# Reading a Nanobody Interface on RsfS, One Substitution at a Time

The target is the ribosomal silencing factor RsfS from Atribacterota, a member of a family known for keeping the two ribosomal subunits apart. The binder is a nanobody, a single antibody domain that reaches its target through three loops, CDR1, CDR2 and CDR3. Structures and outcomes here are all computed, not measured: where this text speaks of better or worse binding, it means a model's prediction.

Target sequence: MYLKSNAKKIAIFFAQALEEKKAKDIVILDIKRISIIADYFIISTAQSTTHLKTLSNTIIKKLKESNINRNLIYEGNANTGWVLLDCGDVVIHLFSEEKRNYYHLEYIWQEAKKITAW

Starting nanobody sequence: QVQLVESGGGLVQAGGSLRLSCAASGFTFPPLALYWYRQAPGKEREWVAAIDLRTGKTRYADSVKGRFTISRDNAKNTVYLQMNSLKPEDTAVYYCNVLNRDGGPEYYYYWGQGTQVTVSA

Predicted starting complex, target first:
């Protein structure tokens, strides 16, 4: 599948992959009009450290398998309860429930349009 | 301590030019993005221009496209807003706004004090 020119389709594709792997509370934030650093954020919750690692690896695998023309920058660590997968115009934040509740990332971006159905 | 200082504002006749500066200091991690906003008296603050400080990508509000240009000098940690073909409706206090992360998932916005731009007819 070729998704080079459509950040929204890529964001939805990743959200679907996370949903398939039972990630919780998946939100896509359309931040294009409020920030230049990306077009879409995806925020989701893992239920365990092992689950967070699985979700991270799923995104990495989907990026490779789908031949999506994006570089990936990995930050954070599943053991700390936060992983960032930065694909440039699509940025994925994966949290443990504890870290999701502590940081409240979507409150800072509350002006963004939310996409919760795809 | 994070500090953002705007300068370069002033009084100019319509059709004229000004260059605003935003000097940034005190950041532990390199900033992610810088925005220019403006606020005219009695109006809400509005976005004007943005630069992604990692890639150099820029965006402009439709009202200023083709007239304003954002640029940077990494050696001086300074971002500029070159404003050409100024109109009376550009009269406002101009603010720089920096977005950063402090080594983790949390995003922070920092605001300057603003600089006044007045464009006379």
């Amino acid at each position: 599948m070729y998704l080079k020119s459509n950040a929204k389709k890529i964001a939805i594709f990743f959200a679907q992959a996370l949903e398939e792997k039972k990630a919780k509370d998946i939100v896509i934030l359309d931040i294009k009009r409020i920030s230049i650093i990306a077009d879409y954020f995806i925020i989701s919750t893992a239920q365990s450290t092992t689950h967070l690692k699985t979700l991270s690896n799923t995104i990495i695998k989907k990026l490779k398998e789908s031949n999506i023309n994006r570089n990936l920058i990995y930050e954070g660590n599943a053991n700390t309860g936060w992983v960032l997968l930065d694909c440039g115009d699509v940025v994925i934040h994966l949290f443990s429930e504890e870290k999701r509740n502590y940081y409240h990332l979507e409150y800072i971006w509350q002006e963004a349009k939310k996409i919760t159905a795809w | 301590q994070v500090q953002l200082v705007e300068s370069g504002g002033g009084l100019v006749q319509a059709g004229g030019s000004l260059r605003l500066s935003c000097a940034a200091s005190g950041f532990t991690f390199p900033p992610l993005a810088l925005y220019w906003y403006r606020q005219a008296p009695g109006k809400e603050r509005e976005w004007v221009a943005a630069i992604d400080l990692r890639t150099g990508k820029t965006r402009y509000a439709d009202s200023v496209k083709g007239r304003f240009t954002i640029s940077r000098d990494n050696a001086k940690n300074t971002v500029y807003l070159q404003m050409n073909s100024l109109k009376p409706e550009d009269t406002a206090v101009y603010y720089c706004n920096v977005l950063n992360r402090d080594g983790g998932p949390e995003y922070y916005y920092y605001w300057g004090q603003g600089t006044q731009v007045t464009v006379s007819a």

Residue numbers simply count along each chain, not by an antibody numbering scheme.

In the starting pose, CDR1 and CDR2 lie over a target loop. The binder's Tyr35 hydrogen-bonds to the target's Ser35 and to the backbone of Ile36, while Ala50, Asp52, Lys57 and Arg59 gather around that same Ile36. Arg54 forms a salt bridge with the target's Asp86. From CDR3, Arg101 pairs with Glu75, Pro105 rests against Trp82, Phe95 and Tyr103, and Tyr107 sits among Ile37, Phe41, His93, Leu105 and Trp109.

Each step below changes the working design, the best one so far. Try answering each question before reading on.

## Step 1: Trp for Arg54, Leu for Tyr109

Put tryptophan in place of Arg54 (CDR2) and leucine in place of Tyr109 (CDR3). Arg54 holds the target's Asp86 by a salt bridge and hydrogen-bonds to the backbone of Ile37; Tyr109 only grazes Ile34 and Trp109. Would this variant outcompete the working design for the target?

Prediction: No, plausibly it would lose, and by a wide margin. The working design stays. The model settles on no reliable placement for the variant. Tryptophan carries no charge to offer Asp86, which may contribute, though the two substitutions can't be separated.

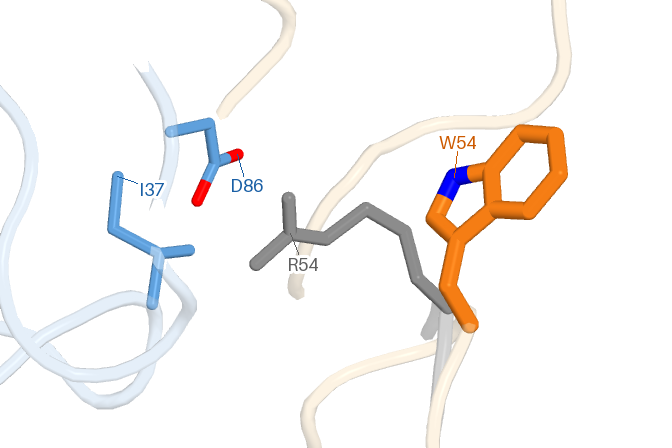
Tryptophan in place of the binder's Arg54 (old side chain gray, new one orange, target residues blue), laid onto the earlier pose near the target's Ile37 and Asp86. The close-ups each come from a single predicted structure, whose polar contacts are dashed; the description keeps to bonds found in a majority of the models.

## Step 2: Pro for Gly104

Proline replaces Gly104 in CDR3, a residue that makes only slight contact with the target's Trp82. How would you describe the impact on binding?

Prediction: Negative, most likely, and strongly so. The working design is unchanged. No trustworthy pose emerges, so there are no new contacts to read. Glycine is the most flexible residue and proline the most rigid, so the loop may no longer take the shape it needs.

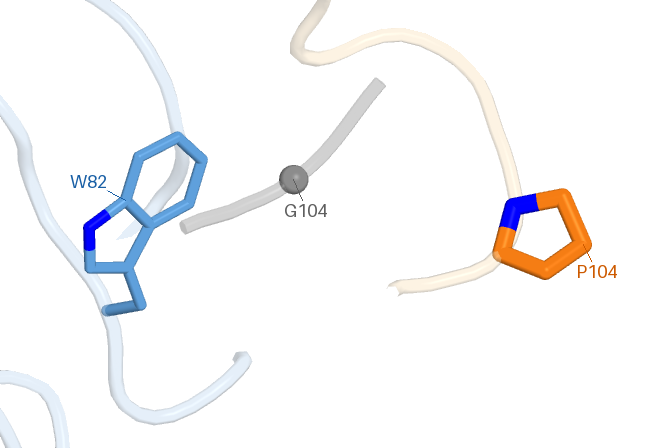
Proline in place of the binder's Gly104, laid onto the earlier pose beside the target's Trp82.

## Step 3: Arg for Glu106

Arginine takes the place of Glu106 in CDR3, which lies against the target's Tyr103. Does the variant retain, exceed, or fall short of the working design's binding?

Prediction: It exceeds it. Arg106 is carried forward. The new side chain rests on the same Tyr103, so the contacts alone don't explain the gain. The reversal of charge may matter.

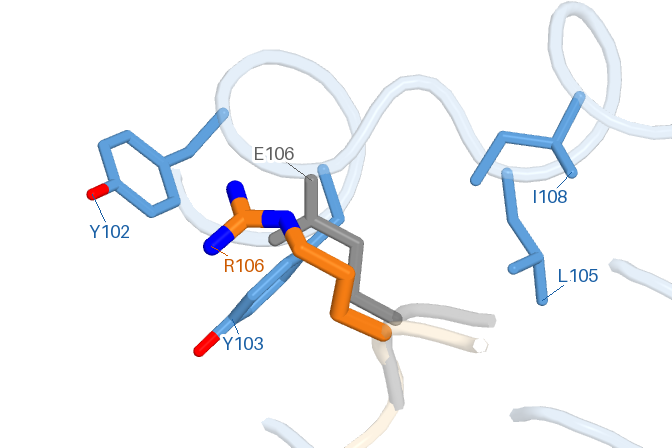
Arginine in place of the binder's Glu106, near the target's Tyr102, Tyr103, Leu105 and Ile108.

## Step 4: Val for Arg101, Met for Gly104, Val for Arg106

Three CDR3 residues change: valine for Arg101, methionine for Gly104 and valine for Arg106. Arg101 has a salt bridge with the target's Glu75, Gly104 brushes Trp82, and Arg106 covers Tyr103. Does the binder now hold the target more or less avidly?

Prediction: Less avidly, it seems, and by a lot. The working design keeps its original three residues. The variant has no dependable pose. Valine can't replace a salt bridge to Glu75, a plausible part of the loss, but the blame can't be divided among the three.

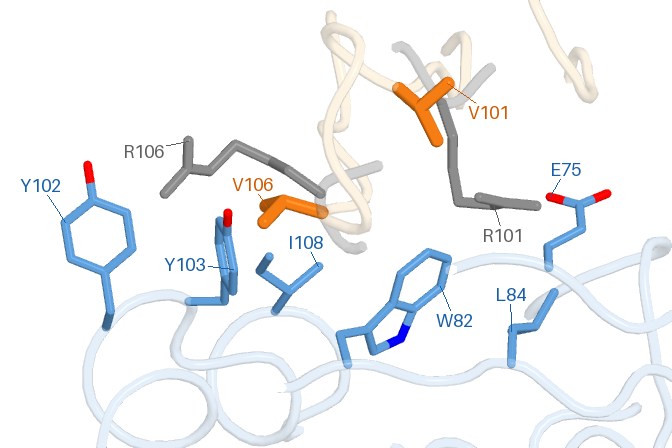
Valine in place of the binder's Arg101 and Arg106, near the target's Glu75, Trp82, Leu84, Tyr102, Tyr103 and Ile108.

## Step 5: Ile for Leu32, Val for Tyr35, Glu for Asp52

Isoleucine replaces Leu32 and valine replaces Tyr35, both in CDR1, and glutamate replaces Asp52 in CDR2. Leu32 is at the edge of the target's Ile37. Tyr35 hydrogen-bonds to Ser35 and to the backbone of Ile36, and Asp52 also touches Ile36. Is this a stronger binder?

Prediction: No, it's a much weaker binder. Nothing is carried forward. The model again finds no convincing arrangement. Valine's side chain can't hydrogen-bond as tyrosine's did, which may be one cause among the three changes.

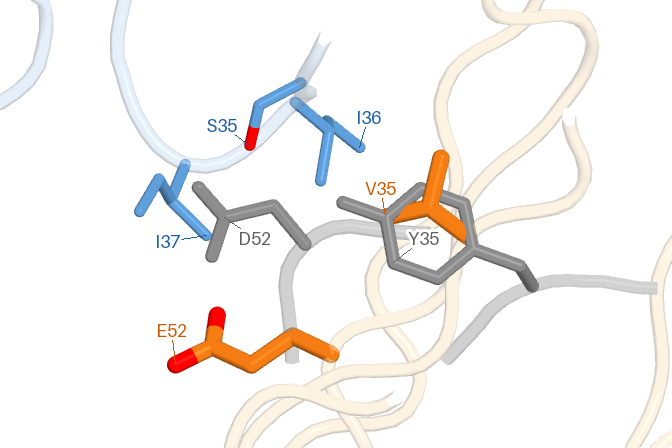
Valine in place of the binder's Tyr35 and glutamate in place of Asp52, near the target's Ser35, Ile36 and Ile37.

## Step 6: Phe for Ala50, Ser for Arg59, Phe for Pro105

In CDR2, phenylalanine replaces Ala50 and serine replaces Arg59; in CDR3, phenylalanine replaces Pro105. Ala50 and Arg59 both touch the target's Ile36, and Arg59 also hydrogen-bonds to the backbone of Lys32. Pro105 lies against Trp82, Phe95 and Tyr103. Would this variant outcompete the working design?

Prediction: No, plausibly it would lose heavily. The working design stands. No firm pose is found. Two small residues have become bulky ones, and crowding is a reasonable suspicion, but the three effects are entangled.

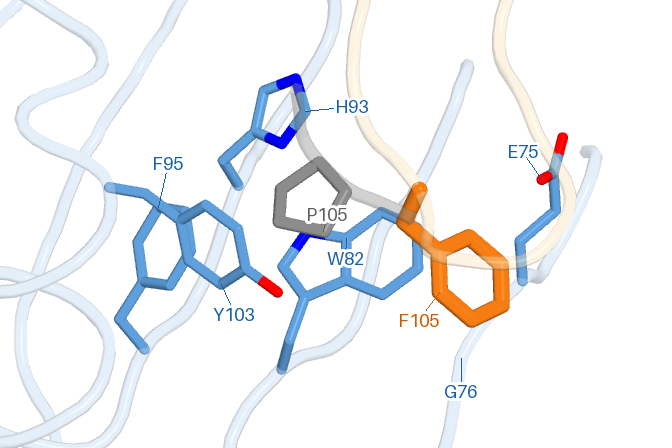
Phenylalanine in place of the binder's Pro105, laid onto the earlier pose near the target's Glu75, Gly76, Trp82, His93, Phe95 and Tyr103.

## Step 7: Arg for Tyr35, Ile for Thr58

Arginine replaces Tyr35 in CDR1, and isoleucine replaces Thr58 in CDR2. Tyr35 still hydrogen-bonds to the target's Ser35 and the backbone of Ile36; Thr58 sits at the margin of Ile36. What is the impact on binding?

Prediction: Positive, most likely. Both substitutions join the working design. Arg35 gives up the tyrosine's contacts for a hydrogen bond to the backbone of the target's Ile34, and Ile58 touches Ile36 as lightly as threonine did. These contacts don't account for the gain, and the pair can't be split.

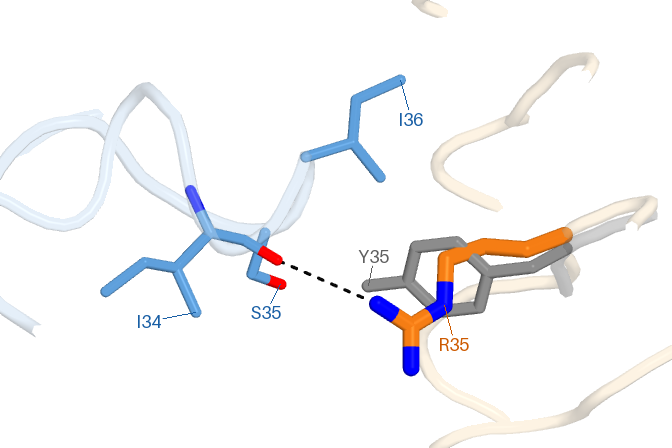
Arginine in place of the binder's Tyr35, near the target's Ile34, Ser35 and Ile36.

## Step 8: Ile for Leu99, Ala for Pro105

Both changes are in CDR3: isoleucine for Leu99, which packs against the target's Ile37, and alanine for Pro105, which lies against Trp82, Phe95 and Tyr103. Does the variant retain, exceed, or fall short of the working design's binding?

Prediction: It falls well short. Leu99 and Pro105 stay. Ala105 keeps all three of its neighbors, but Ile99 loses Ile37 and ends up only near Ser35, while the binder's Leu32 also lets go of Ile37. Lost greasy contact around Ile37 may explain the drop, though neither change was tested alone.

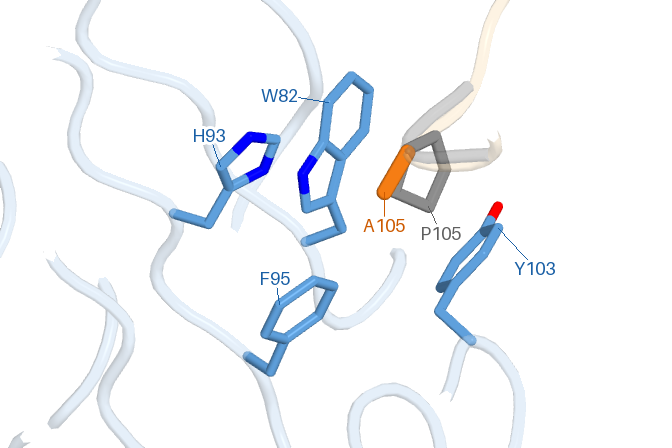
Alanine in place of the binder's Pro105, near the target's Trp82, His93, Phe95 and Tyr103.

## Step 9: Arg for Ile58, Arg for Tyr107, Met for Tyr109

Arginine replaces Ile58 (CDR2) and Tyr107 (CDR3), and methionine replaces Tyr109 (CDR3). Ile58 and Tyr109 have only marginal contacts, with the target's Ile36 and Trp109. Tyr107 is surrounded by Ile37, Phe41, His93, Leu105 and Trp109, with a hydrogen bond to His93. After these changes, does the binder bind more or less avidly?

Prediction: Far less avidly, it seems. The working design is kept. The variant gets no believable pose. A charged arginine is a poor match for the mostly greasy surroundings of Tyr107, a likely but unisolated cause.

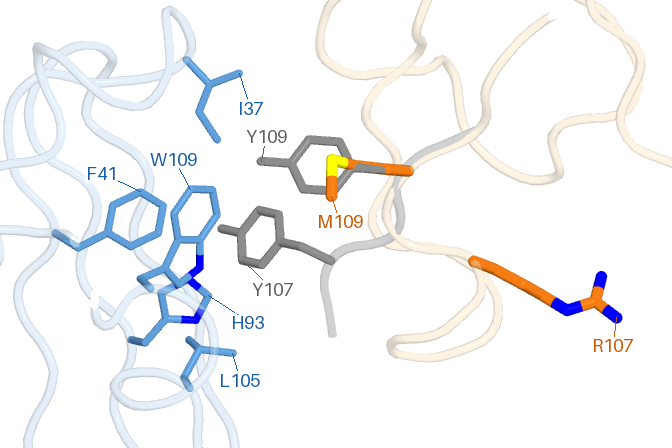
Arginine in place of the binder's Tyr107 and methionine in place of Tyr109, laid onto the earlier pose near the target's Ile37, Phe41, His93, Leu105 and Trp109.

## Step 10: Tyr for Arg106

A single substitution: tyrosine for Arg106 in CDR3, which rests on the target's Tyr103. Is the variant a stronger binder?

Prediction: No, it's a much weaker binder. Arg106 remains. Yet Tyr106 itself gains contacts: Tyr103, Leu105 and Ile108, plus a hydrogen bond to the backbone of Tyr103. The whole pose shifts, however, and Ala50 leaves Ile36 while Arg35 loses the backbone of Ile34. The local gain may be outweighed by losses at the other loops.

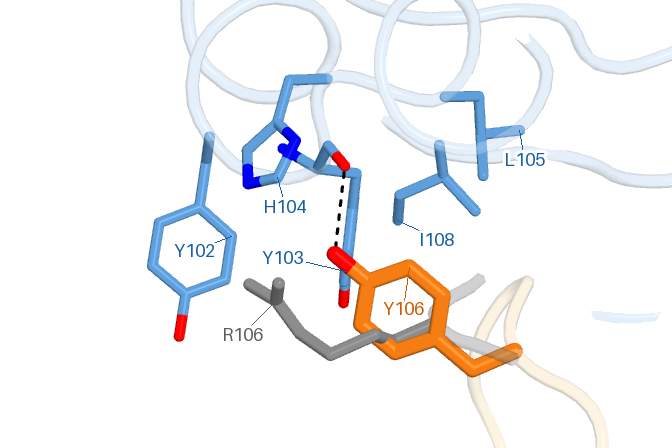
Tyrosine in place of the binder's Arg106, near the target's Tyr102, Tyr103, His104, Leu105 and Ile108.

## Step 11: Asp for Arg106

At the same position, aspartate now replaces Arg106, the residue lying on the target's Tyr103. Would this variant outcompete the working design?

Prediction: No, plausibly it would lose. Arg106 is kept. Aspartate still touches Tyr103, so the contact list doesn't show why. A negative charge may simply suit this spot less well than a positive one.

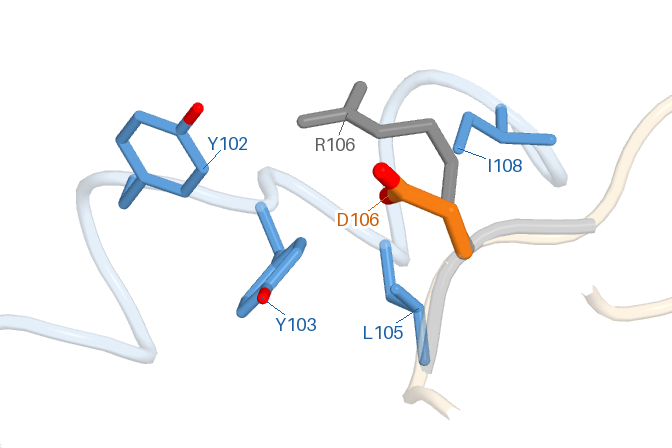
Aspartate in place of the binder's Arg106, near the target's Tyr102, Tyr103, Leu105 and Ile108.

## Step 12: Trp for Arg54, Val for Lys57, Val for Ile58

Three CDR2 residues change: tryptophan for Arg54, valine for Lys57 and valine for Ile58. Arg54 has its salt bridge to the target's Asp86 and its hydrogen bond to the backbone of Ile37; Lys57 packs on Ile36, and Ile58 skims it. How would you describe the impact?

Prediction: Negative, most likely, and large. The working design doesn't change. Both valines keep their predecessors' contact with Ile36, but Trp54 finds no lasting partner. The lost salt bridge to Asp86 is the likeliest reason, though not an isolated one.

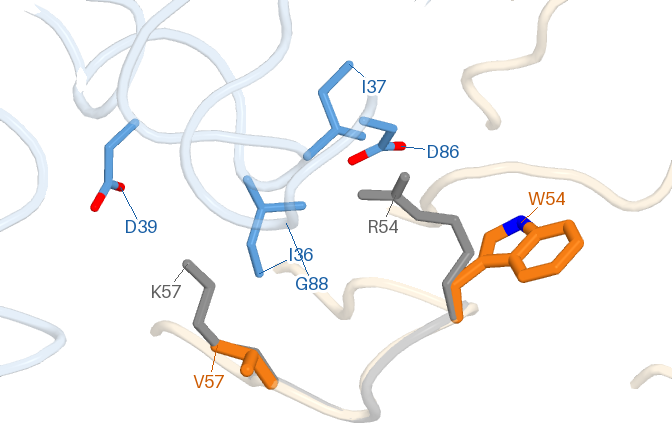
Tryptophan in place of the binder's Arg54 and valine in place of Lys57, near the target's Ile36, Ile37, Asp39, Asp86 and Gly88.

## Step 13: Asn for Asp52, Ile for Leu99, Tyr for Arg106

Asparagine replaces Asp52 in CDR2; in CDR3, isoleucine replaces Leu99 and tyrosine replaces Arg106. Asp52 packs on the target's Ile36, Leu99 on Ile37 and Arg106 on Tyr103. Does the variant retain, exceed, or fall short of the working design's binding?

Prediction: It exceeds it. All three are carried forward. Asn52 hydrogen-bonds to the backbone of Ile36 and Ile37, Ile99 keeps Ile37, and Tyr106 makes the same contacts as in step 10. This time Ala50 stays on Ile36. Asn52's new hydrogen bonds may help steady that side, but the trio can't be divided here.

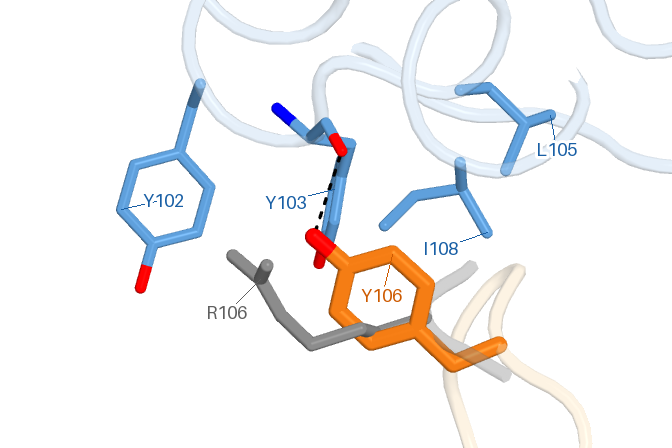
Tyrosine in place of the binder's Arg106, near the target's Tyr102, Tyr103, Leu105 and Ile108.

## Step 14: Asp for Asn52, Asp for Thr55, Val for Tyr107

Aspartate replaces Asn52 and Thr55 in CDR2, and valine replaces Tyr107 in CDR3. Asn52 hydrogen-bonds to the backbone of the target's Ile36 and Ile37, Thr55 packs on Gly88, and Tyr107 on Ile37, Phe41 and Trp109. Does the binder hold on more or less avidly?

Prediction: Much less avidly, it seems. The working design is retained. Neither aspartate keeps a stable contact, the smaller valine loses Phe41, and the pose moves. Lost hydrogen bonds and lost aromatic bulk are both plausible causes.

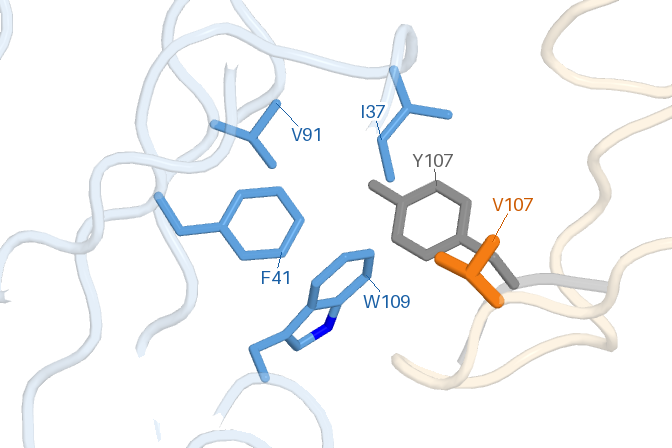
Valine in place of the binder's Tyr107, near the target's Ile37, Phe41, Val91 and Trp109.

## Step 15: Asp for Arg54, Leu for Lys57, Phe for Tyr106

Aspartate replaces Arg54 and leucine replaces Lys57 in CDR2; phenylalanine replaces Tyr106 in CDR3. Arg54 has a salt bridge with the target's Asp86, Lys57 has one with Asp39, and Tyr106 hydrogen-bonds to the backbone of Tyr103. Is this a stronger binder?

Prediction: No, it's a far weaker binder. Nothing changes in the working design. Asp54 now faces Asp86 with the same charge, Leu57 retains only Ile36, and Phe106 keeps its packing without the hydrogen bond. Repulsion at Asp86 probably hurts, but its share is unknown.

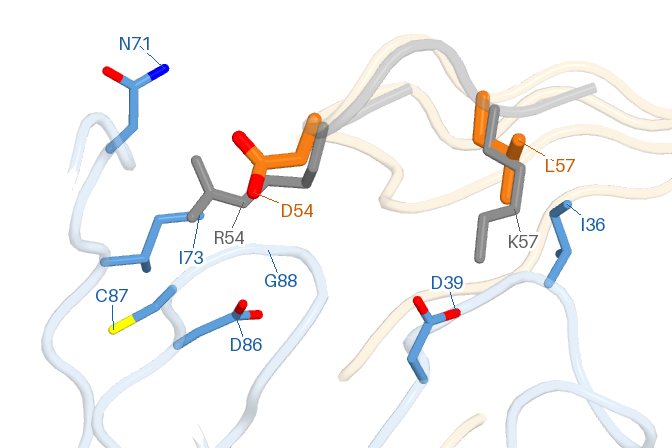
Aspartate in place of the binder's Arg54 and leucine in place of Lys57, near the target's Ile36, Asp39, Asn71, Ile73, Asp86, Cys87 and Gly88.

## Step 16: Thr for Ile58, Phe for Ile99, Glu for Tyr106

Threonine replaces Ile58 in CDR2, and in CDR3 phenylalanine replaces Ile99 and glutamate replaces Tyr106. Ile58 has no lasting contact, Ile99 packs on the target's Ile37, and Tyr106 covers Tyr103, Leu105 and Ile108. Would this variant outcompete the working design?

Prediction: No, plausibly it would lose by a wide margin. The working design holds. Phe99 adds Trp109 to its contacts, but Glu106 keeps only Tyr103, and Arg101 loses its salt bridge with Asp86. A charged glutamate suits greasy Leu105 and Ile108 poorly, one possible reason among several.

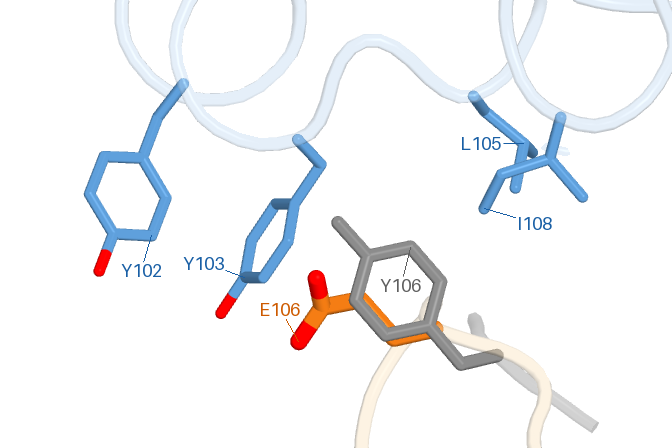
Glutamate in place of the binder's Tyr106, near the target's Tyr102, Tyr103, Leu105 and Ile108.

## Step 17: Asp for Asn52

Aspartate alone replaces Asn52 in CDR2, the residue hydrogen-bonded to the backbone of the target's Ile36 and Ile37. What is the impact on binding?

Prediction: Negative, most likely, and large. Asn52 stays. Aspartate makes no stable contact, and Ala50 comes away from Ile36. With only one change, the loss traces to this position: the neutral amide appears to suit this backbone better than a charged acid.

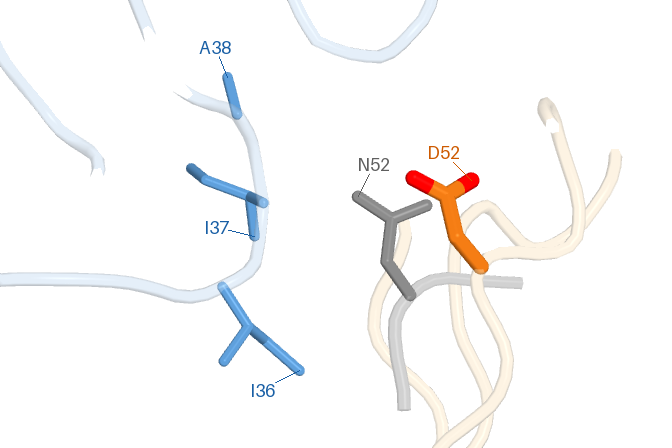
Aspartate in place of the binder's Asn52, near the target's Ile36, Ile37 and Ala38.

## The best design and what this target wants

The best design overall is the one formed at step 13. It differs from the start by Arg35, Asn52, Ile58, Ile99 and Tyr106, and it is predicted to bind far better than the start, with a confident modelled interface.

Final nanobody sequence: QVQLVESGGGLVQAGGSLRLSCAASGFTFPPLALRWYRQAPGKEREWVAAINLRTGKIRYADSVKGRFTISRDNAKNTVYLQMNSLKPEDTAVYYCNVINRDGGPYYYYYWGQGTQVTVSA

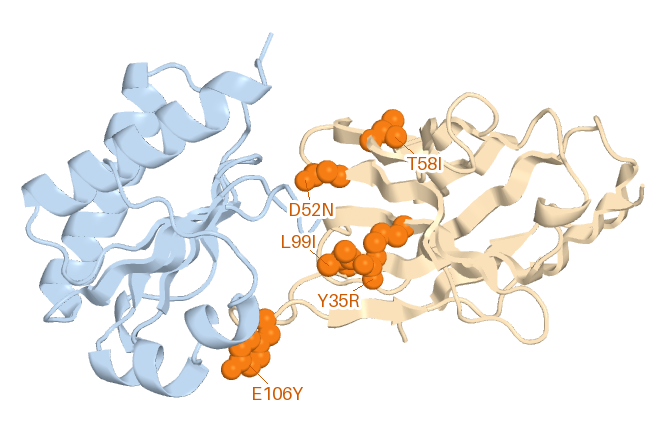
The whole final complex, with the target in pale blue, the binder in pale orange, and the side chains that differ from the start as orange spheres.

The predictions favor a binder that meets three regions of RsfS. Around the target's Ile36 and Ile37, they favor a neutral, hydrogen-bonding side chain at position 52: asparagine clearly beats aspartate in the final design. Small Ala50 and greasy Ile99 fit beside it, and a bulky residue at 50 is best avoided, though it was tried only in company.

Near the target's acidic residues, positive charge looks right: Arg54 for Asp86, Lys57 for Asp39, Arg101 for Glu75 and Asp86. Every variant that removed one of these charges was predicted to do far worse, but always alongside other changes.

Against the aromatic and greasy surface, Tyr107 and Pro105 seem worth keeping, again on combined evidence. Gly104 should not become proline. Position 106 depends on its surroundings: arginine beat glutamate and aspartate, while tyrosine failed alone and succeeded only with Asn52 and Ile99. Acids there are best avoided. The benefit of Arg35 and Ile58 is predicted only for the pair, and its cause remains open.